# Substitutions in a minibinder against an Ada metal-binding domain protein

The target was an Ada DNA repair metal-binding domain-containing protein from Actinomycetes, possibly a single domain of it: MTWTLTAADGSTYESPTPGTYGGNRRQGVYGTLSCGVARDQRRRFPETMRAHRVFFADEETASAAGLRPCGSCLPDAYRAWKQRRGQ

The starting design was a 90-residue minibinder: GLEEILEKMVRRYGERTVGRMARRIRRVFERLARGEFEELPEALEALDDILVEFFSRTPLSQRDRNAIRVDFAGIKSELEEELERRRERQ

Co-folded model of the target and the binder:
């Protein structure tokens, strides 16, 4: 069994292990797999979420792919991201 | 909708605790209604700024923080729905 993950350059690959972070390319945001925002959006917008949902092996990959941390489930990472952008 | 979520938050936590955050959230939706956000990421960032500032200034139990995160998930969903409706009309 394999999982489709997203690499830093945005391409997909098959992995023997599941991803640990999820993201949405339209929103430009990544977060934990248990993030309540992503869960609520999957319930309300199943077709839209399915079209833009991506999974990452780690946080560094999600960030390199151009997504920012979710302020709700990853507040410390979000603050760090804001500070890096302000430089 | 949005006002139901915000009114629930104020009832549960009190105006002193969440009133400013609720007013800031309303202002984000007012800006959206005026067409001040072109893309979803910018509007979501505005909401995330509000939540992160709120948690940094307001000591709460982990249980209460989690409950507020759930309420914020609903708020973000309302924002996305409204932005989609605007795009479909344009």
């Amino acid at each position: 069994m394999t999982w489709t993950l997203t690499a830093a350059d945005g391409s997909t690959y098959e992995s023997p292990t599941p991803g640990t972070y999820g993201g949405n390319r339209r929103q430009g945001v990544y977060g934990t797999l248990s993030c309540g925002v992503a869960r609520d959006q999957r319930r309300r917008f199943p077709e839209t979420m399915r079209a833009h949902r991506v999974f990452f092996a780690d946080e560094e990959t999600a960030s390199a792919a151009g997504l920012r941390p979710c302020g709700s489930c990853l507040p410390d990472a979000y603050r760090a991201w804001k500070q890096r952008r302000g430089q | 909708g949005l006002e139901e979520i915000l009114e629930k938050m104020v009832r549960r936590y009190g105006e002193r605790t969440v009133g400013r955050m609720a007013r800031r959230i309303r202002r984000v939706f007012e800006r959206l209604a005026r067409g001040e956000f072109e893309e979803l990421p910018e509007a979501l960032e505005a909401l995330d700024d509000i939540l992160v500032e709120f948690f940094s200034r307001t000591p709460l139990s982990q249980r209460d923080r989690n409950a507020i995160r759930v309420d914020f998930a609903g708020i973000k969903s309302e924002l996305e729905e409204e932005l989609e409706r605007r795009r479909e009309r344009q």

All structures and binding effects described here were computed, and none was measured.

The site combined helical and loop residues of the target, many of them positively charged. On the binder's third helix, Glu45, Asp48 and Asp49 faced the target's Arg68, Tyr78, Lys82 and Arg85, while the start of that helix rested on the target's Arg26 and Gln27. The binder's fourth helix ran past the target's Val37, Asp40, Gln41, Arg44 and Phe45 to reach Arg26.

Each trial was built on, and compared with, the best design up to that point, called the working design.

## Trial 1: L44F/R69A

Binder Leu44, in the third helix, packed against the target's Gln27, and binder Arg69, in the fourth, hydrogen-bonded to the backbone of the target's Ser72. Replacing them with phenylalanine and alanine was predicted to be damaging, so the starting design was kept.

The phenylalanine still lay on Gln27, but the alanine made no lasting contact. Either the larger ring or the loss of the arginine could have been responsible.

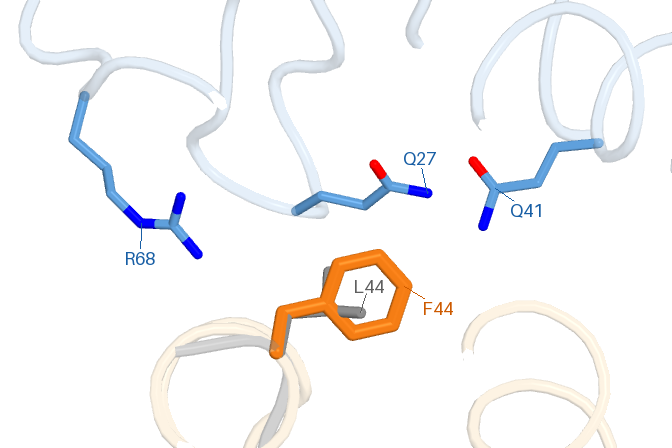
L44F beside target Gln27, Gln41 and Arg68, with the old side chain in gray, the new one in orange and target residues in blue. Here and below, any dashes link polar atoms that lie close in one sampled model; a bond that most other predictions lack is treated as absent in the text.

## Trial 2: F37L

Phe37 lay in a binder loop and had no persistent contact with the target. Leucine there was computed to be favorable, and the variant became the working design.

The leucine did not engage the target either, and binder Glu84 stopped packing on the target's Arg26 while keeping its salt bridge. The contacts do not explain the gain, although an indirect effect on the loop before the third helix is possible.

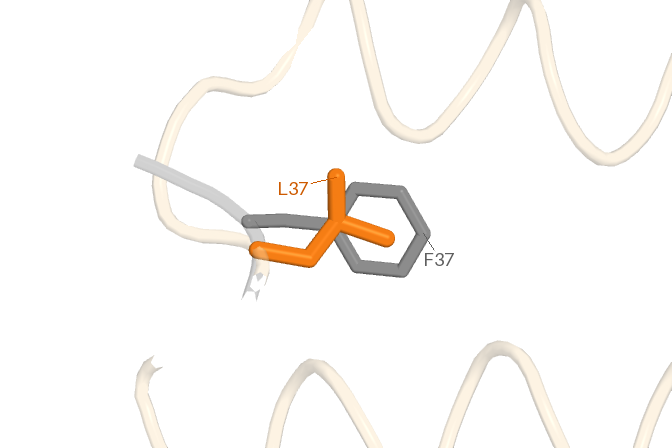
F37L, with no target residue near enough to be drawn.

## Trial 3: E45D/V52Y

Both positions lay in the binder's third helix. Glu45 formed salt bridges with the target's Lys82 and Arg85, packed on Trp81 and made a backbone hydrogen bond to Tyr78. Val52 sat against the target's Gly71, Tyr78 and Arg79. The pair of substitutions was predicted to be severely damaging and was dropped.

Aspartate kept the glutamate's partners and added a hydrogen bond to Tyr78, while binder Asp49 switched to a backbone hydrogen bond with that residue. The new tyrosine left Gly71, reached the target's Pro75 and hydrogen-bonded to Arg79. With so much contact retained, the cause was unclear, but a shorter acid or a bulkier neighbor may have strained the fit around Tyr78.

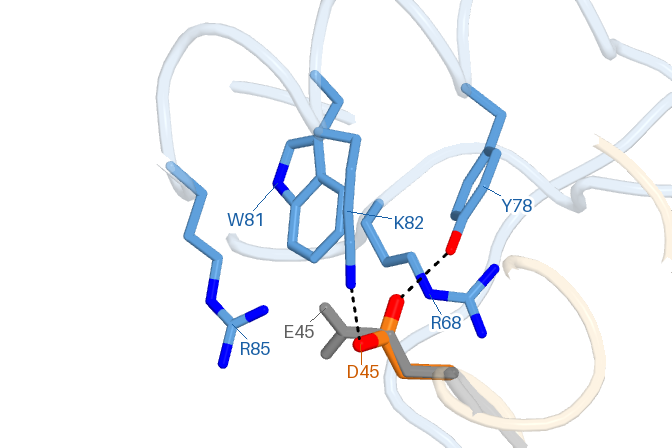
E45D with target Arg68, Tyr78, Trp81, Lys82 and Arg85.

## Trial 4: L51Q/K76M

Leu51, in the binder's third helix, packed on the target's Ser72, and Lys76, in the fourth, on the target's Val37. Glutamine and methionine were predicted to be tolerated, with no clear gain, and the working design stood.

Glutamine maintained the Ser72 contact, whereas methionine only grazed the target's Val37 and Gln41. Binder Arg69 also lost its hydrogen bond to Ser72, which suggested that this bond alone was not essential.

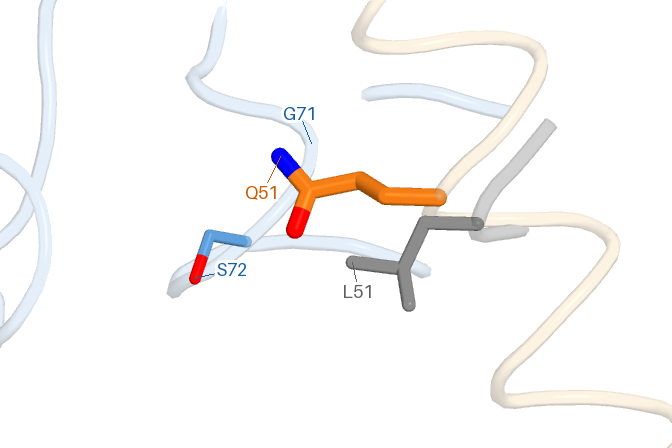
L51Q next to target Gly71 and Ser72.

## Trial 5: V10E/E80Q

Val10, in the binder's first helix, had no steady target contact. Glu80, in the fourth, formed a salt bridge with the target's Arg26 and hydrogen bonds with Gln27 and Gln41. Together the substitutions were computed to be favorable, and both entered the working design.

Binder Gln80 gave up the salt bridge, kept the hydrogen bonds and packed on the target's Phe45. A neutral amide may suit a position between polar groups and an aromatic ring, since it costs less to remove from water than a carboxylate. Binder Glu10 made no stable contact, but an indirect contribution could not be excluded.

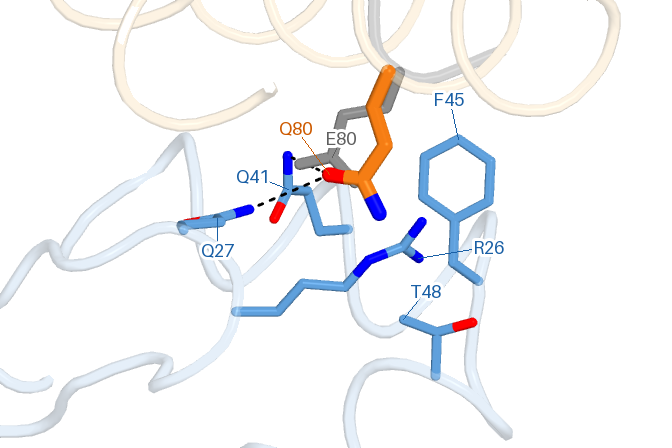
E80Q among target Arg26, Gln27, Gln41, Phe45 and Thr48.

## Trial 6: D48Y

Asp48, in the binder's third helix, formed a salt bridge with the target's Arg68, hydrogen-bonded to the backbone of Gly71 and packed against Gly71 and Tyr78. Tyrosine in its place was predicted to be highly damaging and was rejected.

No reliable binding arrangement emerged. A short carboxylate can satisfy an arginine and a backbone amide at once, and a large neutral ring probably could neither do this nor fit the space.

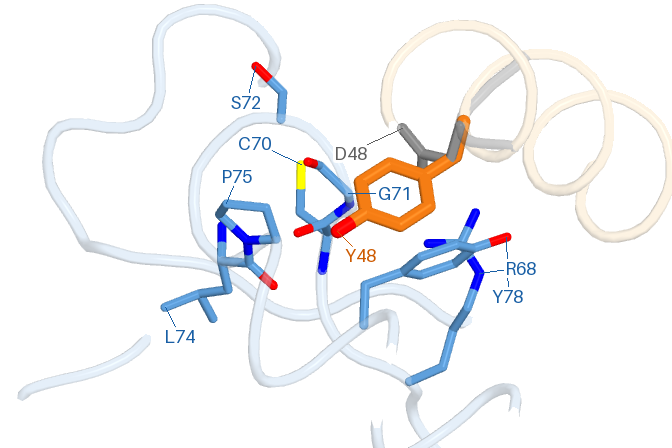
D48Y laid onto the earlier design's pose, near target Arg68, Cys70, Gly71, Ser72, Pro75 and Tyr78.

## Trial 7: G35M/Q80Y

Gly35 occupied a binder loop without steady target contact, while binder Gln80 hydrogen-bonded to the target's Gln27 and Gln41 and lay against Phe45. The double substitution was computed to be about neutral and was not retained.

Methionine found no partner on the target. Tyrosine exchanged the hydrogen bonds for packing on the target's Gln27, Phe45 and Thr48, so added surface contact may have offset the lost polar interactions.

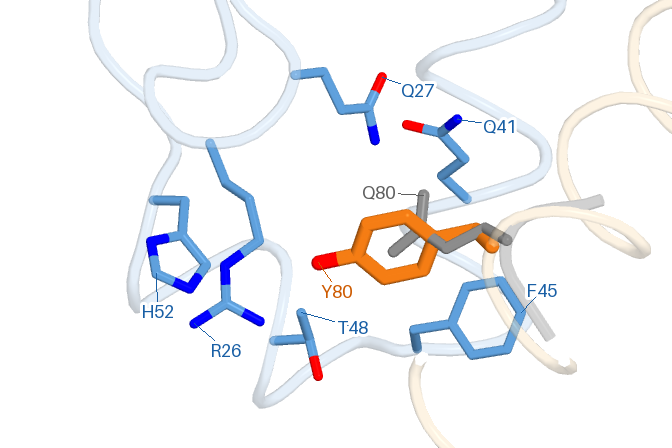
Q80Y with target Arg26, Gln27, Gln41, Phe45, Thr48 and His52.

## Trial 8: L40F/E45H

Leu40, at the start of the binder's third helix, rested on the target's Arg26 and Gln27, and binder Glu45 paired with the target's Lys82 and Arg85. This combination was computed to be strongly unfavorable, leaving the working design unchanged.

Phenylalanine touched only Gln27. Histidine hydrogen-bonded to the target's Tyr78 and Arg85 and packed on Tyr78 and Trp81, but formed no salt bridges. Losing a negative charge beside basic residues was a plausible cause, though the phenylalanine may have shared the cost.

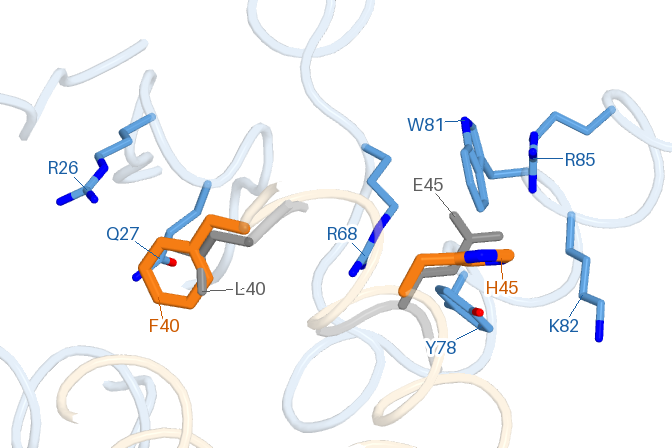
E45H and L40F with target Arg26, Gln27, Arg68, Tyr78, Trp81, Lys82 and Arg85.

## Trial 9: L51S/S77Y

Binder Leu51 contacted the target's Ser72. Ser77, in the binder's fourth helix, hydrogen-bonded to the target's Asp40 and packed on Arg44 and Phe45. The predicted effect of serine and tyrosine at these positions was damaging, and neither was kept.

Binder Ser51 still touched Ser72, but the tyrosine lay on the target's Phe45, Pro46 and Met49, and the whole binder shifted. Its Val52, Phe55 and Arg69 gained packing around the target's Ser72 and Pro75. Meanwhile, binder Pro41 lost the target's Gln27, Lys76 lost Val37, and Glu78 lost its salt bridge to Arg44. The ring may have been too large for the serine's place, although its effect was not isolated.

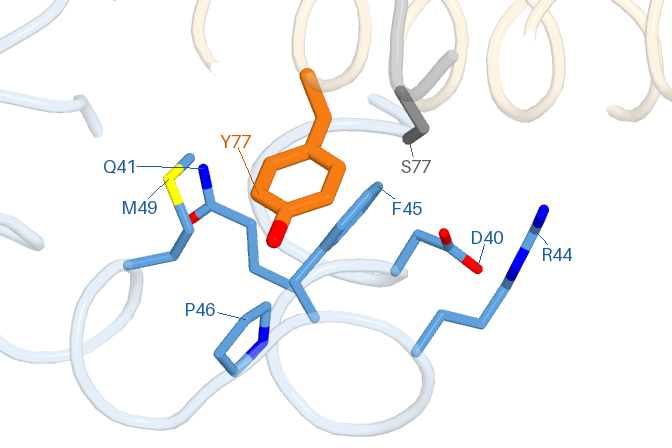
S77Y near target Asp40, Gln41, Arg44, Phe45, Pro46 and Met49.

## Trial 10: A33S

Ala33, in the binder's second helix, made no sustained contact with the target. Serine was predicted to be tolerated but offered no advantage, so alanine remained.

The serine also stayed clear of the target, as might be expected for a small change outside the interface.

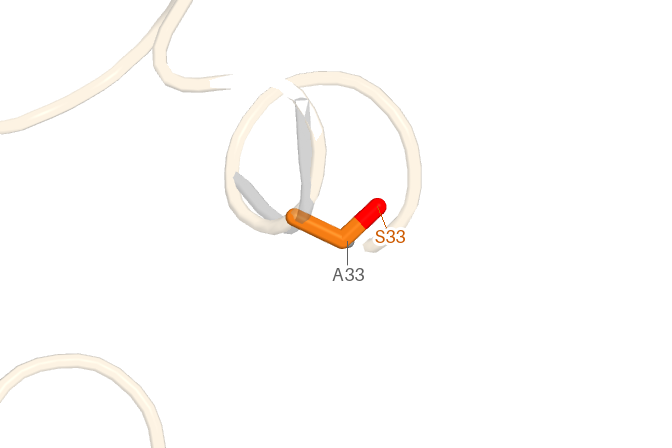
A33S, with no target residue close enough to show.

## Trial 11: P41A/E45D

In the binder's third helix, Pro41 packed on the target's Gln27, and Glu45 reached Tyr78, Trp81, Lys82 and Arg85. Changing both was computed to be very unfavorable, and the variant was discarded.

Alanine scarcely reached Gln27. Aspartate held the backbone hydrogen bond to Tyr78 and the salt bridge to Arg85, but lost Lys82 and Trp81. Both variants containing E45D had fared badly, hinting that side-chain length mattered as well as charge. Each carried another substitution, however, and in trial 3 aspartate had kept those contacts.

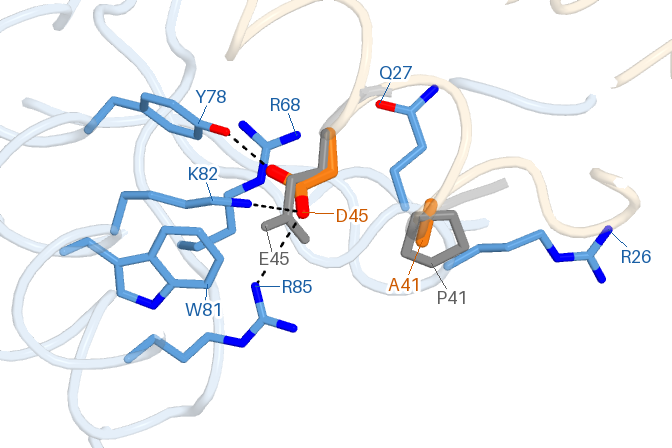
E45D and P41A with target Arg26, Gln27, Arg68, Tyr78, Trp81, Lys82 and Arg85.

## Trial 12: D48I

Binder Asp48, which linked the target's Arg68 to the Gly71 backbone, was changed to isoleucine. The substitution was predicted to be severely damaging, and aspartate stayed.

As with tyrosine, the complex could not be modelled with confidence. Isoleucine is much smaller than tyrosine, so their shared lack of a carboxylate was a likelier explanation than bulk alone.

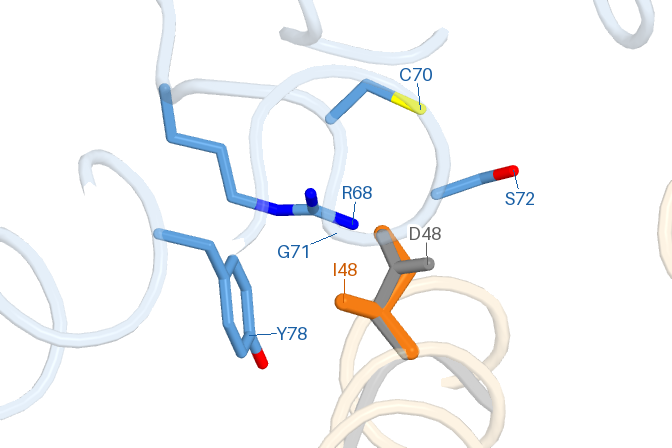
D48I superimposed on the earlier design's pose, with target Arg68, Cys70, Gly71, Ser72 and Tyr78.

## Trial 13: E45T

Binder Glu45, the partner of the target's Lys82 and Arg85, was replaced by threonine with no other change. This was computed to be unfavorable and was not carried forward.

Threonine preserved the backbone hydrogen bond to the target's Tyr78 and the packing on Trp81. It also hydrogen-bonded to the target's Arg68, against which binder Asp48 now packed. These additions apparently did not repay the lost salt bridges, pointing to the value of a long acidic side chain.

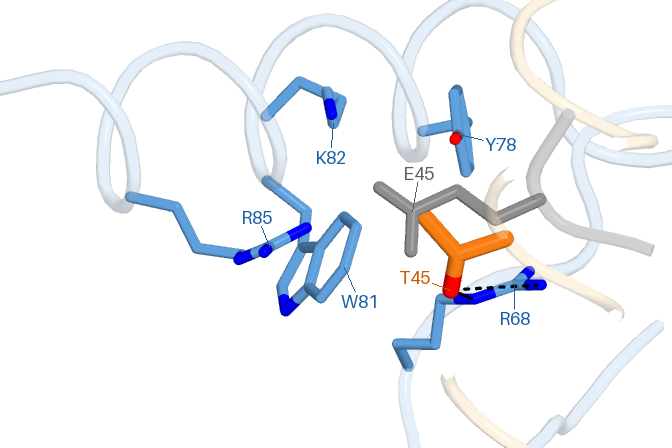
E45T beside target Arg68, Tyr78, Trp81, Lys82 and Arg85.

## Trial 14: L40N/E45Q

Binder Leu40, lying on the target's Arg26 and Gln27, became asparagine, and binder Glu45, paired with the target's Lys82 and Arg85, became glutamine. The prediction was highly damaging, and the working design was retained.

The variant had no dependable docked structure. Glutamine has the length of glutamate without its charge, so the result was consistent with a need for the acid, but the asparagine's part was unknown.

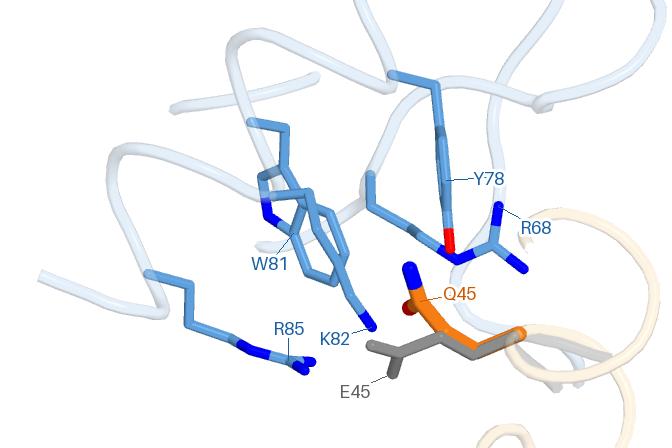
E45Q placed on the earlier design's pose, with target Arg68, Tyr78, Trp81, Lys82 and Arg85.

## Trial 15: E84S

Glu84, late in the binder's fourth helix, formed a salt bridge with the target's Arg26. Serine was predicted to be tolerated, without improvement, and was not adopted.

It made only glancing contact with Arg26. This peripheral salt bridge evidently contributed little, perhaps because water competed for both charges.

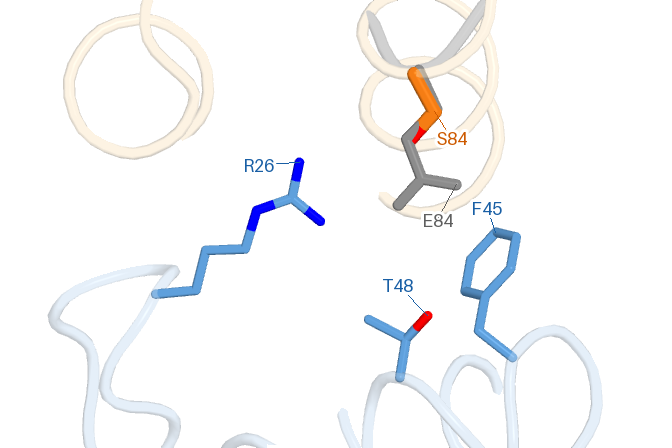
E84S near target Arg26, Phe45 and Thr48.

## Trial 16: L40D/E81W

Binder Leu40 packed on the target's Arg26 and Gln27. Glu81, in the binder's fourth helix, formed a salt bridge with the target's Arg44 and touched Phe45. Aspartate and tryptophan together were predicted to be advantageous, and both joined the working design.

The aspartate kept the leucine's packing partners and placed a negative charge near Arg26, though without a salt bridge. Tryptophan gave up Arg44 and lay on Phe45. Binder Arg87 gained packing on Arg26, while binder Gln80 lost its hydrogen bond to the target's Gln41. Better charge complementarity, broader aromatic contact or both could have produced the gain.

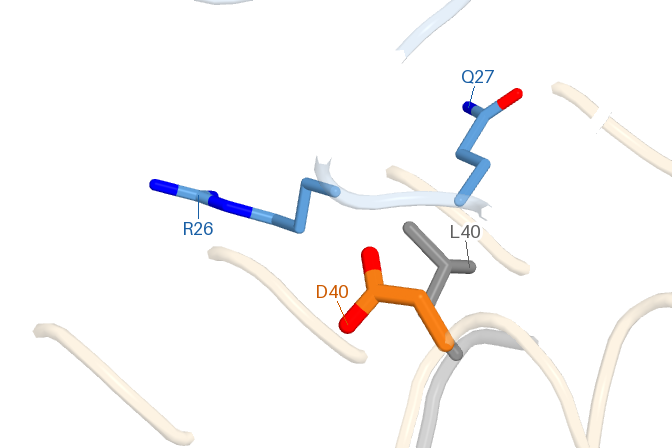
L40D against target Arg26 and Gln27.

## The final design

The best design carried V10E/F37L/L40D/E80Q/E81W: GLEEILEKMERRYGERTVGRMARRIRRVFERLARGELEEDPEALEALDDILVEFFSRTPLSQRDRNAIRVDFAGIKSELQWELERRRERQ

It was predicted to bind far better than the starting design, and its interface was modelled with confidence.

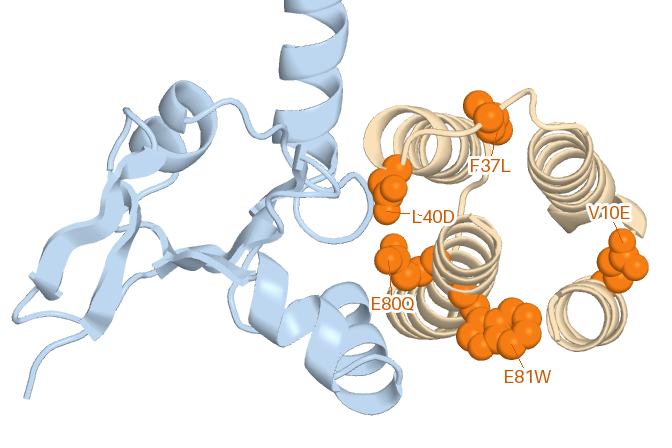
The final complex, with the target in pale blue, the binder in pale orange and side chains that differ from the start as orange spheres.

## What the target wants from a binder

The predictions favored an acidic third helix facing the target's basic residues around Tyr78. Binder Asp48 supplied a short carboxylate for Arg68 and the Gly71 backbone, and Glu45 a longer one for Lys82 and Arg85. Every variant that altered either was computed to be unfavorable. Binder Asp49 also engaged this patch but was never varied.

Near the target's Phe45, the predictions favored neutral side chains able to pack, with Gln80 and Trp81 on the binder, and they accepted Asp40 beside the target's Arg26. Each arrived with another substitution, so their individual contributions remained uncertain. Binder Leu37 was favorable by itself despite making no steady contact, whereas the salt bridge from Glu84 appeared dispensable.

The predictions argued most firmly against replacing the acids at binder positions 45 and 48. More tentatively, they favored keeping binder Pro41 and Leu44 against the target's Gln27, and keeping Val52 and Ser77 compact, since aromatic rings at positions 44, 52 and 77 appeared only in poorer designs.